The target was 2-oxo-4-hydroxy-4-carboxy-5-ureidoimidazoline decarboxylase from Caligus rogercresseyi, an enzyme of uric acid breakdown. Its site was a helical surface combining hydrophobic, polar and charged side chains, and the binder was a 114-residue nanobody.

Target sequence: MNFNSFMFAFENVVERNSLIAATVFSRVNTNPLNEDEVIHAFTSALDSYNKELQISSLRLYPQLGAQLNTLGKDSAKEHIISGINSLDNDTHTQLLSLNDLYYKKFGFPCVICVKLSNIQGILTGIQSRIYNDKDKEIKKGFEEVKKIAEIRIRSIFQSELV

Starting nanobody: QVQLQESGGGLVQAGGSLRLSCAASGSLTNNDAVGWYRQAPGKQREFVAISYRPITVYAGSVKGRFTISRDNAKNTVYLQMNSLEPEDTAVYYCNVIKSGSTYWGQGTQVTVSA

This is the structural model for those sequences.
């Protein structure tokens, strides 16, 4: 796979971070590409980030439950699959208010690799994380960045690559 | 620099009601989040309710039975607890998130007997 094809597929594995995708391209060398090697290369590159880069990475992620027309294609797809964009108005308003409170406290969005099955669990999760200290939230949020990246890579291999 | 003091806890039979109060030493505005958490013996603190304009959110286990309210003029937060169950037995903590900092009270014991 050449650079242009790789970047087309993988440039948004980490939200709005094409540089890490270019770095991973320089490190993977199997033909055809190996899914586990690509996941390891992304997570290893992410693990090298210092705290300042971790915070900057978190700031590039959208708020949970943001309107679909404001999201990039990967985030919009994840919102649709999770069902977070189909909440009733009261629950959606609660989510947006908790997102605002989280951002006011920490200076970055609450990043969660969400699943559809339990909205009360998602709300409870944000509520509990609001009361953590900033260093703990940087770590938790960045672990969620890695989970989202892995899911995006697996989705690319399932639908776009062999 | 916000000090919080809870009151109104005590012993009550199942089905009863209690009203908790939380006095804050500083000014409260609708830009401040106010809330209640509880901690049963051997468990982590559990979310009960939060009020942050324009919303109020309750834990599912207390929704419909508990009501958080606030009187900003008196710098006081309330928790009206109705239809109490033995599972509601815990130390109840008031909290405020103000200017990016979280402040906690010392807690008040609520005991619900069968």
């Amino acid at each position: 796979m050449n650079f242009n094809s790789f970047m087309f597929a993988f440039e948004n594995v980490v939200e709005r971070n094409s540089l890490i995708a270019a770095t991973v391209f320089s490190r993977v060398n199997t033909n055809p590409l190996n899914e586990d090697e690509v996941i390891h290369a992304f997570t290893s590159a992410l693990d090298s980030y210092n705290k300042e880069l971790q915070i900057s990475s978190l700031r590039l992620y959208p708020q949970l439950g943001a309107q679909l027309n404001t999201l990039g294609k990967d985030s919009a797809k994840e919102h649709i699959i999770s069902g977070i964009n189909s909440l009733d108005n009261d629950t959606h308003t609660q989510l947006l208010s908790l997102n605002d409170l989280y951002y006011k406290k920490f200076g970055f969005p609450c990043v969660i690799c969400v699943k559809l099955s339990n909205i009360q669990g998602i709300l409870t999760g944000i509520q509990s994380r609001i009361y953590n200290d900033k260093d703990k939230e940087i770590k938790k949020g960045f672990e969620e960045v890695k989970k989202i990246a892995e899911i995006r890579i697996r989705s690319i291999f399932q639908s776009e690559l062999v | 620099q916000v000090q919080l003091q809870e009151s109104g806890g005590g012993l009550v039979q199942a089905g009863g009601s209690l009203r908790l109060s939380c006095a804050a030493s500083g000014s409260l505005t609708n830009n401040d989040a106010v809330g209640w958490y509880r901690q049963a013996p051997g468990k982590q603190r559990e979310f009960v309710a939060i009020s942050y304009r324009p919303i109020t959110v309750y834990a599912g286990s207390v929704k419909g039975r508990f009501t958080i309210s606030r009187d900003n003029a008196k710098n006081t937060v309330y928790l009206q607890m109705n239809s109490l169950e033995p599972e509601d037995t815990a130390v109840y903590y008031c909290n405020v998130i103000k200017s990016g900092s979280t402040y906690w009270g010392q807690g008040t014991q609520v005991t619900v007997s069968a």

All structures and effects came from a structure prediction model, and real binding may differ. Residues are numbered sequentially along each chain, without an antibody numbering scheme.

In the starting model, the nanobody's Tyr37, Asn95, Ile97 and Trp104 gathered around target Tyr131, while its Ala33, Tyr52 and Ile97 covered target Leu101. Target Thr93, Gln94, Ser97, Asp100, Lys104, Lys105 and Gln127 made up the polar remainder. Each variant was compared with its parent, the best design up to that point.

## Variant 1: position 100

Phenylalanine in place of Gly100, in CDR3, was predicted to be deleterious. The glycine had only grazed target Lys105, and the variant could not be placed reliably on the target. The loop may have lacked room for an aromatic ring.

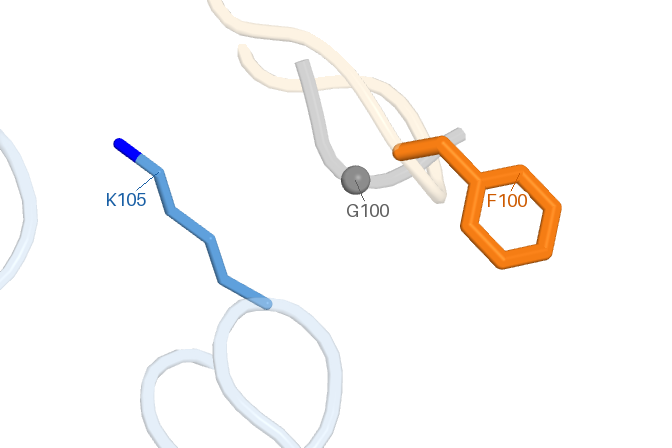
Phenylalanine (orange) in place of Gly100 (gray), overlaid on the parent's pose, with target Lys105 (blue). These views use one predicted model apiece and draw its polar contacts as dashes; a bond that most other predictions lack is treated as absent in the text.

## Variant 2: positions 53, 54 and 55

Three CDR2 mutations, lysine in place of Arg53, glycine in place of Pro54 and threonine in place of Ile55, were together predicted to be deleterious. Ile55 had rested against target Thr93, Gln94 and Ser97, whereas the other two made little or no contact. No dependable pose emerged, perhaps because glycine loosened the loop or the more polar threonine packed less well.

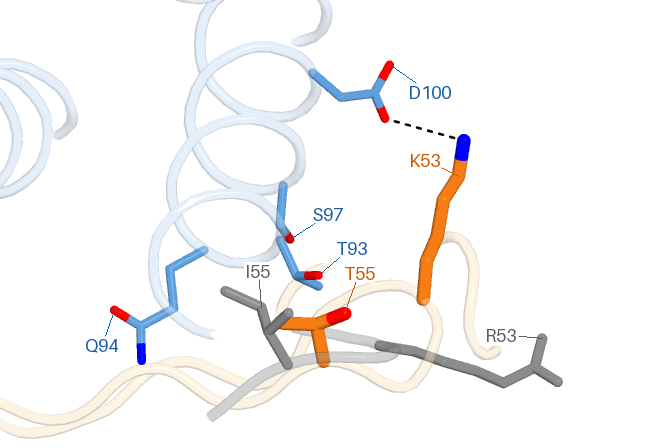
Threonine in place of Ile55 and lysine in place of Arg53, with target Thr93, Gln94, Ser97 and Asp100.

## Variant 3: position 58

With lysine in place of Tyr58 in CDR2, the predicted effect was deleterious. The tyrosine had no consistent partner on the target, so its contacts did not explain the result or the variant's uncertain placement.

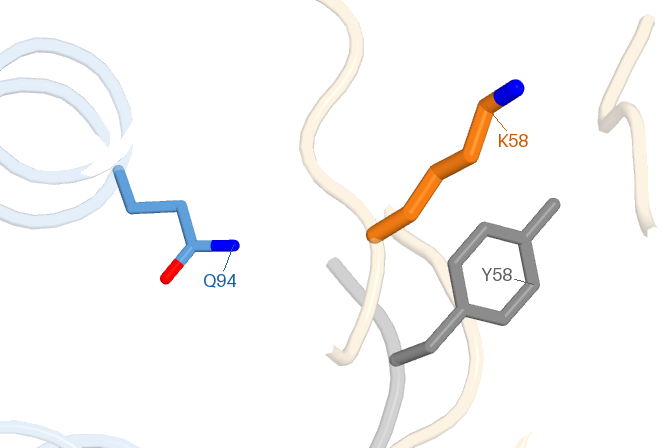
Lysine in place of Tyr58, with target Gln94.

## Variant 4: positions 52, 54 and 97

Asparagine in place of both Tyr52 and Pro54 in CDR2, with arginine in place of Ile97 in CDR3, was predicted to be deleterious. Tyr52 and Ile97 had both covered target Leu101, and the tyrosine had also hydrogen-bonded to target Asp100 and Lys104. The complex became uncertain. Polar replacements plausibly suited the leucine poorly, although no single mutation could be blamed.

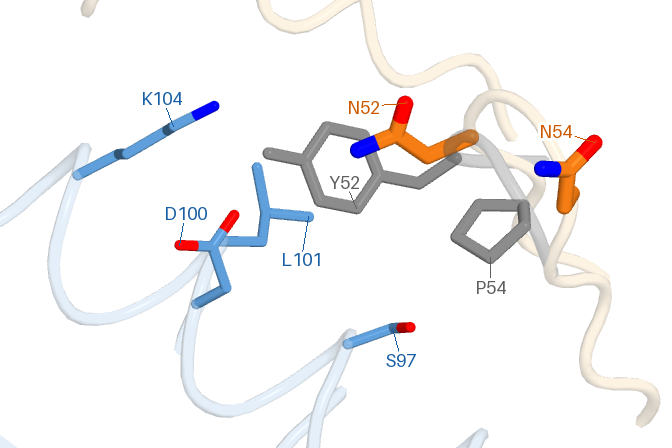
Asparagine in place of Tyr52 and Pro54, overlaid on the parent's pose, with target Ser97, Asp100, Leu101 and Lys104.

## Variant 5: position 99

Glycine in place of Ser99, in CDR3, was predicted to be strongly beneficial, and this variant became the parent. The serine had made no lasting contact, and the glycine only brushed target Lys104 and Lys105, too little to explain the gain. Glycine permits backbone angles that other residues disfavor, which may have helped the loop settle.

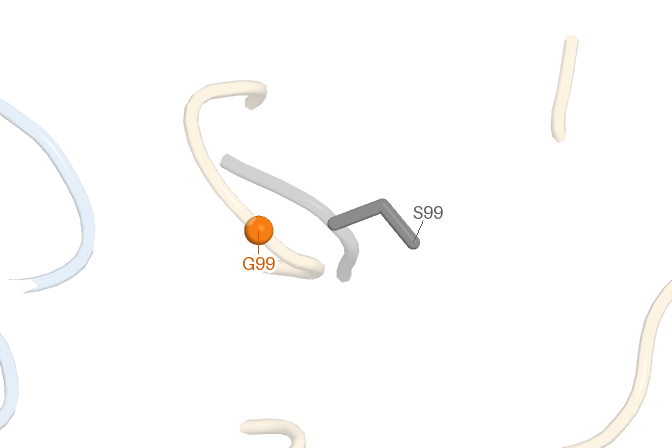
Glycine in place of Ser99, with no target residue near enough to draw.

## Variant 6: positions 31 and 53

The pairing of aspartate in place of Asn31 (CDR1) with lysine in place of Arg53 (CDR2) was predicted to be beneficial, and both were carried forward. Position 31 went from a glancing contact with target Lys104 to a backbone hydrogen bond with it. Lys53 formed a salt bridge with target Asp100, where arginine had lacked a steady partner. Both residues complemented nearby target charges, but their contributions could not be separated.

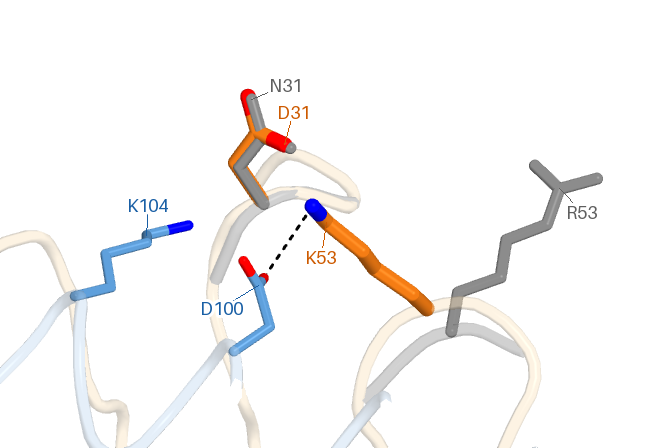
Aspartate in place of Asn31 and lysine in place of Arg53, with target Asp100 and Lys104.

## Variant 7: positions 31, 52 and 95

Tyrosine in place of Asp31, tryptophan in place of Tyr52 and phenylalanine in place of Asn95 (CDR3) were jointly predicted to be strongly deleterious. The parent residues had hydrogen-bonded to target Lys104, Asp100 and Tyr131, respectively, and the variant had no trustworthy pose. Three larger side chains may have crowded the interface, and phenylalanine lacked the asparagine's hydrogen-bonding amide.

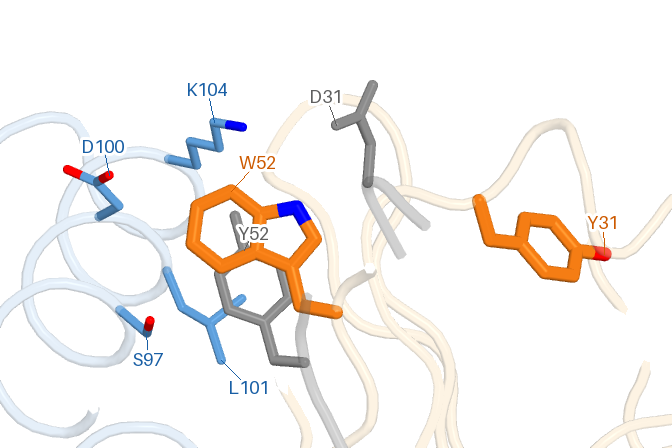
Tryptophan in place of Tyr52 and tyrosine in place of Asp31, with target Ser97, Asp100, Leu101 and Lys104.

## Variant 8: positions 34 and 57

A strongly deleterious effect was predicted for alanine in place of Val34 (CDR1) with serine in place of Val57 (CDR2). Position 57 traded packing against target Gln94 for hydrogen bonds to Gln94 and Gln127, while the nanobody's Ile55 lost contact with target Leu98. Position 34 engaged the target in neither design. The new bonds may not have repaid the lost packing, or alanine may have left a cavity in the nanobody's core.

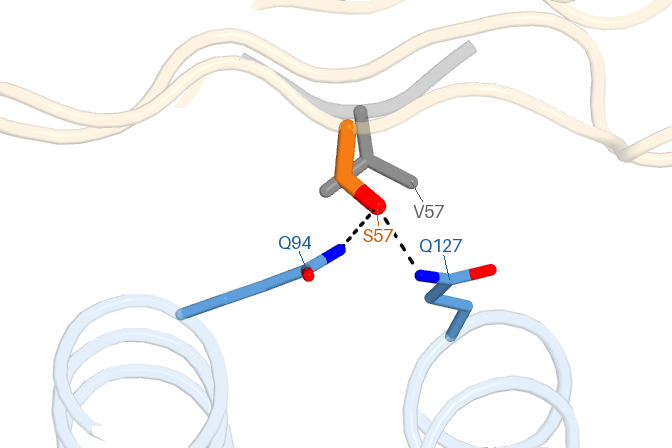
Serine in place of Val57, with target Gln94 and Gln127.

## Variant 9: positions 55, 56 and 100

Valine in place of Ile55, asparagine in place of Thr56 and alanine in place of Gly100 were jointly predicted to be beneficial, and all three entered the parent. In CDR2, Val55 still lay against target Thr93, Gln94 and Ser97 but no longer reached Leu98, and position 56 remained without a partner. In CDR3, Ala100 skimmed target Lys105, where glycine had skimmed Lys104 as well. These small changes did not account for the improvement.

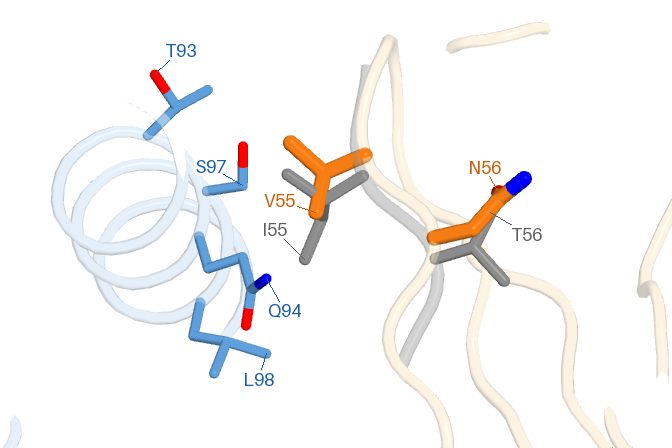
Valine in place of Ile55 and asparagine in place of Thr56, with target Thr93, Gln94, Ser97 and Leu98.

## Variant 10: positions 32, 35 and 52

This variant carried glutamate in place of Asp32, serine in place of Gly35 and phenylalanine in place of Tyr52, a combination predicted to be strongly deleterious. The two CDR1 residues had lightly touched target Lys104 and Tyr131, respectively, and Tyr52 had hydrogen-bonded to target Asp100. No reliable complex was obtained. Loss of the tyrosine hydroxyl was one possible cause, and added bulk in CDR1 another.

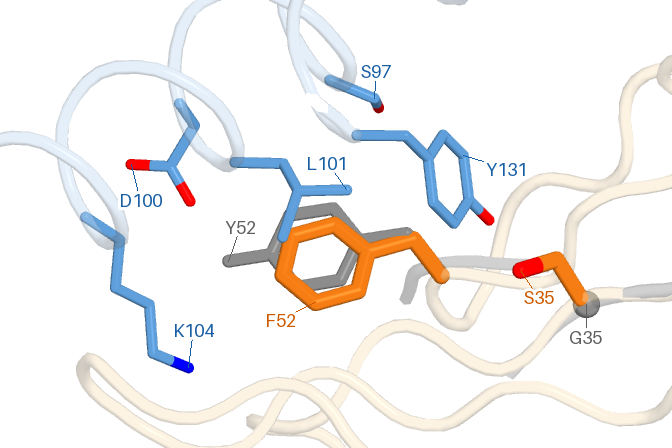
Phenylalanine in place of Tyr52 and serine in place of Gly35, overlaid on the parent's pose, with target Ser97, Asp100, Leu101, Lys104 and Tyr131.

## Variant 11: position 102

On its own, proline in place of Thr102 in CDR3 was predicted to be strongly deleterious. The threonine had hydrogen-bonded to target Lys105 and leaned on target Tyr131, and without it the pose was uncertain. Proline has neither a hydroxyl nor a backbone amide hydrogen, and its ring may also have distorted the loop.

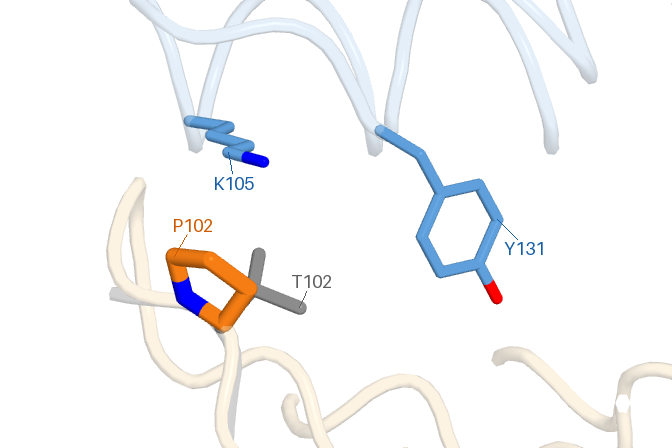
Proline in place of Thr102, overlaid on the parent's pose, with target Lys105 and Tyr131.

## Variant 12: positions 32, 57 and 99

For glycine in place of Asp32, threonine in place of Val57 and isoleucine in place of Gly99, the prediction was strongly deleterious. Val57 had sat against target Gln94, and the other two had made only marginal contact with the target lysines. The variant could not be positioned with confidence. Given the earlier gain from Gly99, a branched side chain there was a plausible but unproven cause.

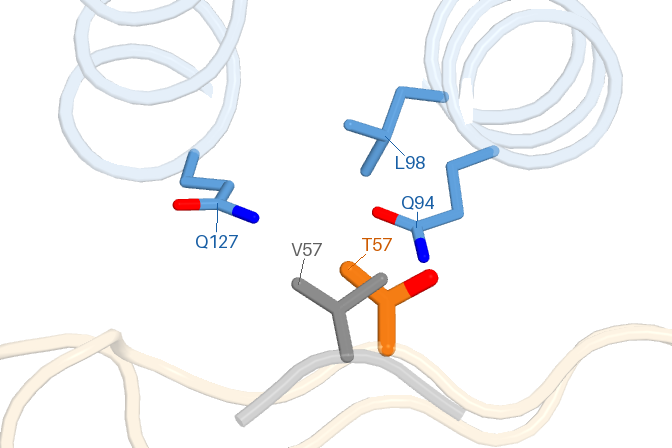
Threonine in place of Val57, with target Gln94, Leu98 and Gln127.

## Variant 13: position 50

Phenylalanine in place of Ile50, in CDR2, was predicted to be deleterious. Isoleucine had contacted target Tyr131, and the ring reached Leu98, Leu101 and Gln127 as well. However, the nanobody's Tyr37 lost a hydrogen bond to target Gln127, and its Tyr52 and Val55 lost packing against target Asp100 and Thr93, respectively. The larger side chain apparently gained contacts by displacing its neighbors.

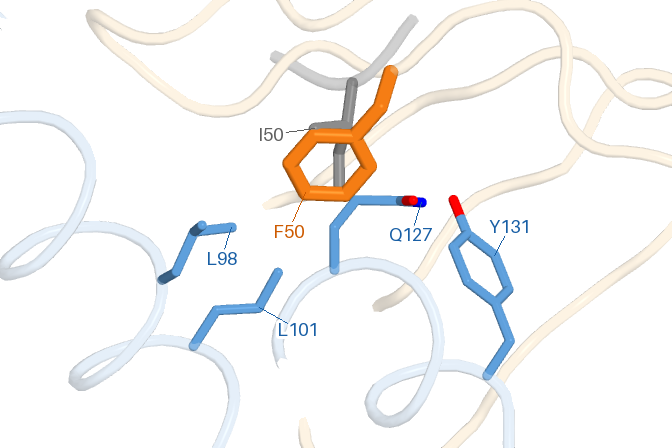
Phenylalanine in place of Ile50, with target Leu98, Leu101, Gln127 and Tyr131.

## Variant 14: position 97

Valine in place of Ile97 shortened a CDR3 side chain by one carbon and was predicted to be strongly deleterious. It retained target Leu101 but exchanged Tyr131 for Lys105. The nanobody also lost the Tyr37 hydrogen bond and the packing of Ile50 and Val55 against target Tyr131 and Thr93. Isoleucine's reach across Leu101 and Tyr131 therefore seemed to keep the wider interface seated.

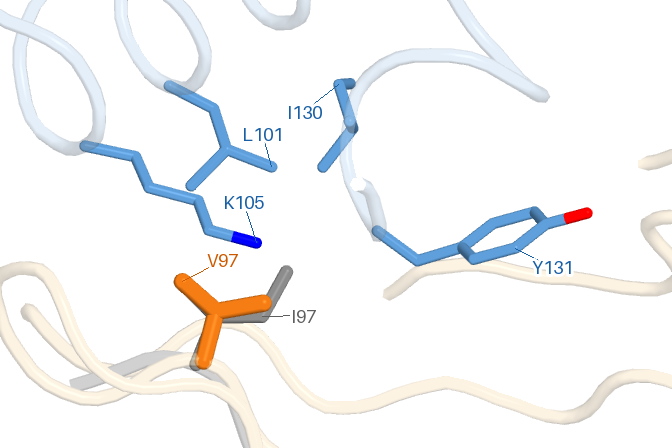
Valine in place of Ile97, with target Leu101, Lys105, Ile130 and Tyr131.

## Variant 15: position 31

Tested alone, tyrosine in place of Asp31 was predicted to be deleterious. The backbone hydrogen bond to target Lys104 disappeared, and the ring found no steady partner. Neighboring Asp32 formed a salt bridge with that lysine and Val57 reached target Leu98, but Tyr37 lost its bond to target Gln127 and Val55 slipped from target Thr93. The rearrangement seemingly cost more than it returned.

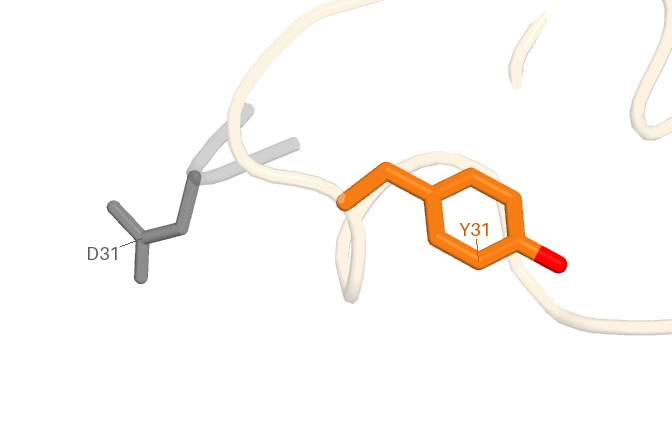
Tyrosine in place of Asp31, with the parent overlaid on the new pose and no target residue near enough to draw.

## Variant 16: positions 50 and 52

Together, valine in place of Ile50 and asparagine in place of Tyr52 were predicted to be strongly deleterious. Position 50 shifted from target Tyr131 to Leu101, and Asn52 hydrogen-bonded to target Ser97 and Asp100 without reproducing the ring's packing. The nanobody's Val57 reached target Leu98 and its Lys63 paired with target Asp90, but its Asp31 and Tyr37 lost their hydrogen bonds and Val55 left target Gln94. Extra polar contacts appeared a poor substitute for the larger side chains' fit.

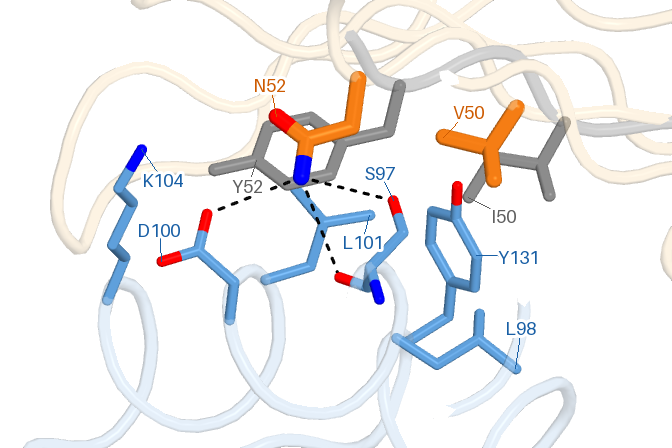
Asparagine in place of Tyr52 and valine in place of Ile50, with target Ser97, Leu98, Asp100, Leu101, Lys104 and Tyr131.

## What the predictions favored

Variant 9 was the best design, predicted to be far better than the start and modelled with a confident interface. It had acquired Asp31, Lys53, Val55, Asn56, Gly99 and Ala100.

Final nanobody: QVQLQESGGGLVQAGGSLRLSCAASGSLTNDDAVGWYRQAPGKQREFVAISYKPVNVYAGSVKGRFTISRDNAKNTVYLQMNSLEPEDTAVYYCNVIKGASTYWGQGTQVTVSA

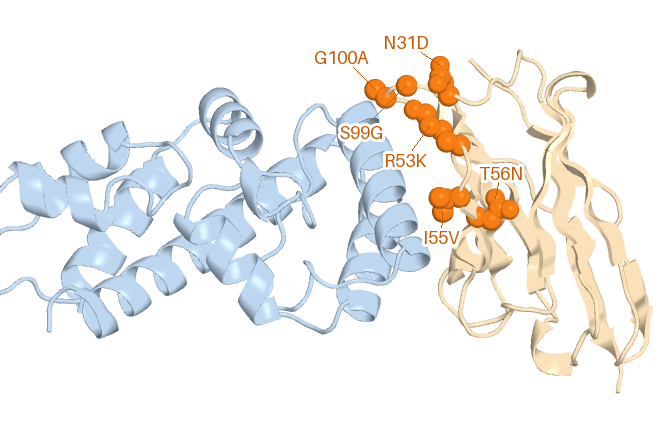
The final complex, with the target pale blue, the nanobody pale orange and the side chains that differ from the start as orange spheres.

The predictions favored closely fitted cover over target Leu101 and Tyr131. The nanobody's Ile97 spanned both, supported by Ala33 at the leucine and by Tyr37, Ile50, Asn95, Thr102 and Trp104 at the tyrosine. Tyrosine at position 52 combined ring packing with a hydrogen bond to target Asp100, although its replacements were never tested alone.

Around this center, the preferred design hydrogen-bonded through the Asp31 backbone, Thr102 and Tyr37 to target Lys104, Lys105 and Gln127, respectively. Phe47 also rested on that glutamine, and compact valines at 55 and 57 covered the area around target Gln94. The Lys53 salt bridge was not among the final contacts, so its role remained uncertain. Glycine at 99 gave the only gain traceable to a single mutation.

The predictions disfavored shortening Ile97, proline at 102, lysine at 58 and the aromatic rings tried at 31, 50 and 100. In combined mutations, they also disfavored trading packing for hydrogen bonds at 52 and 57.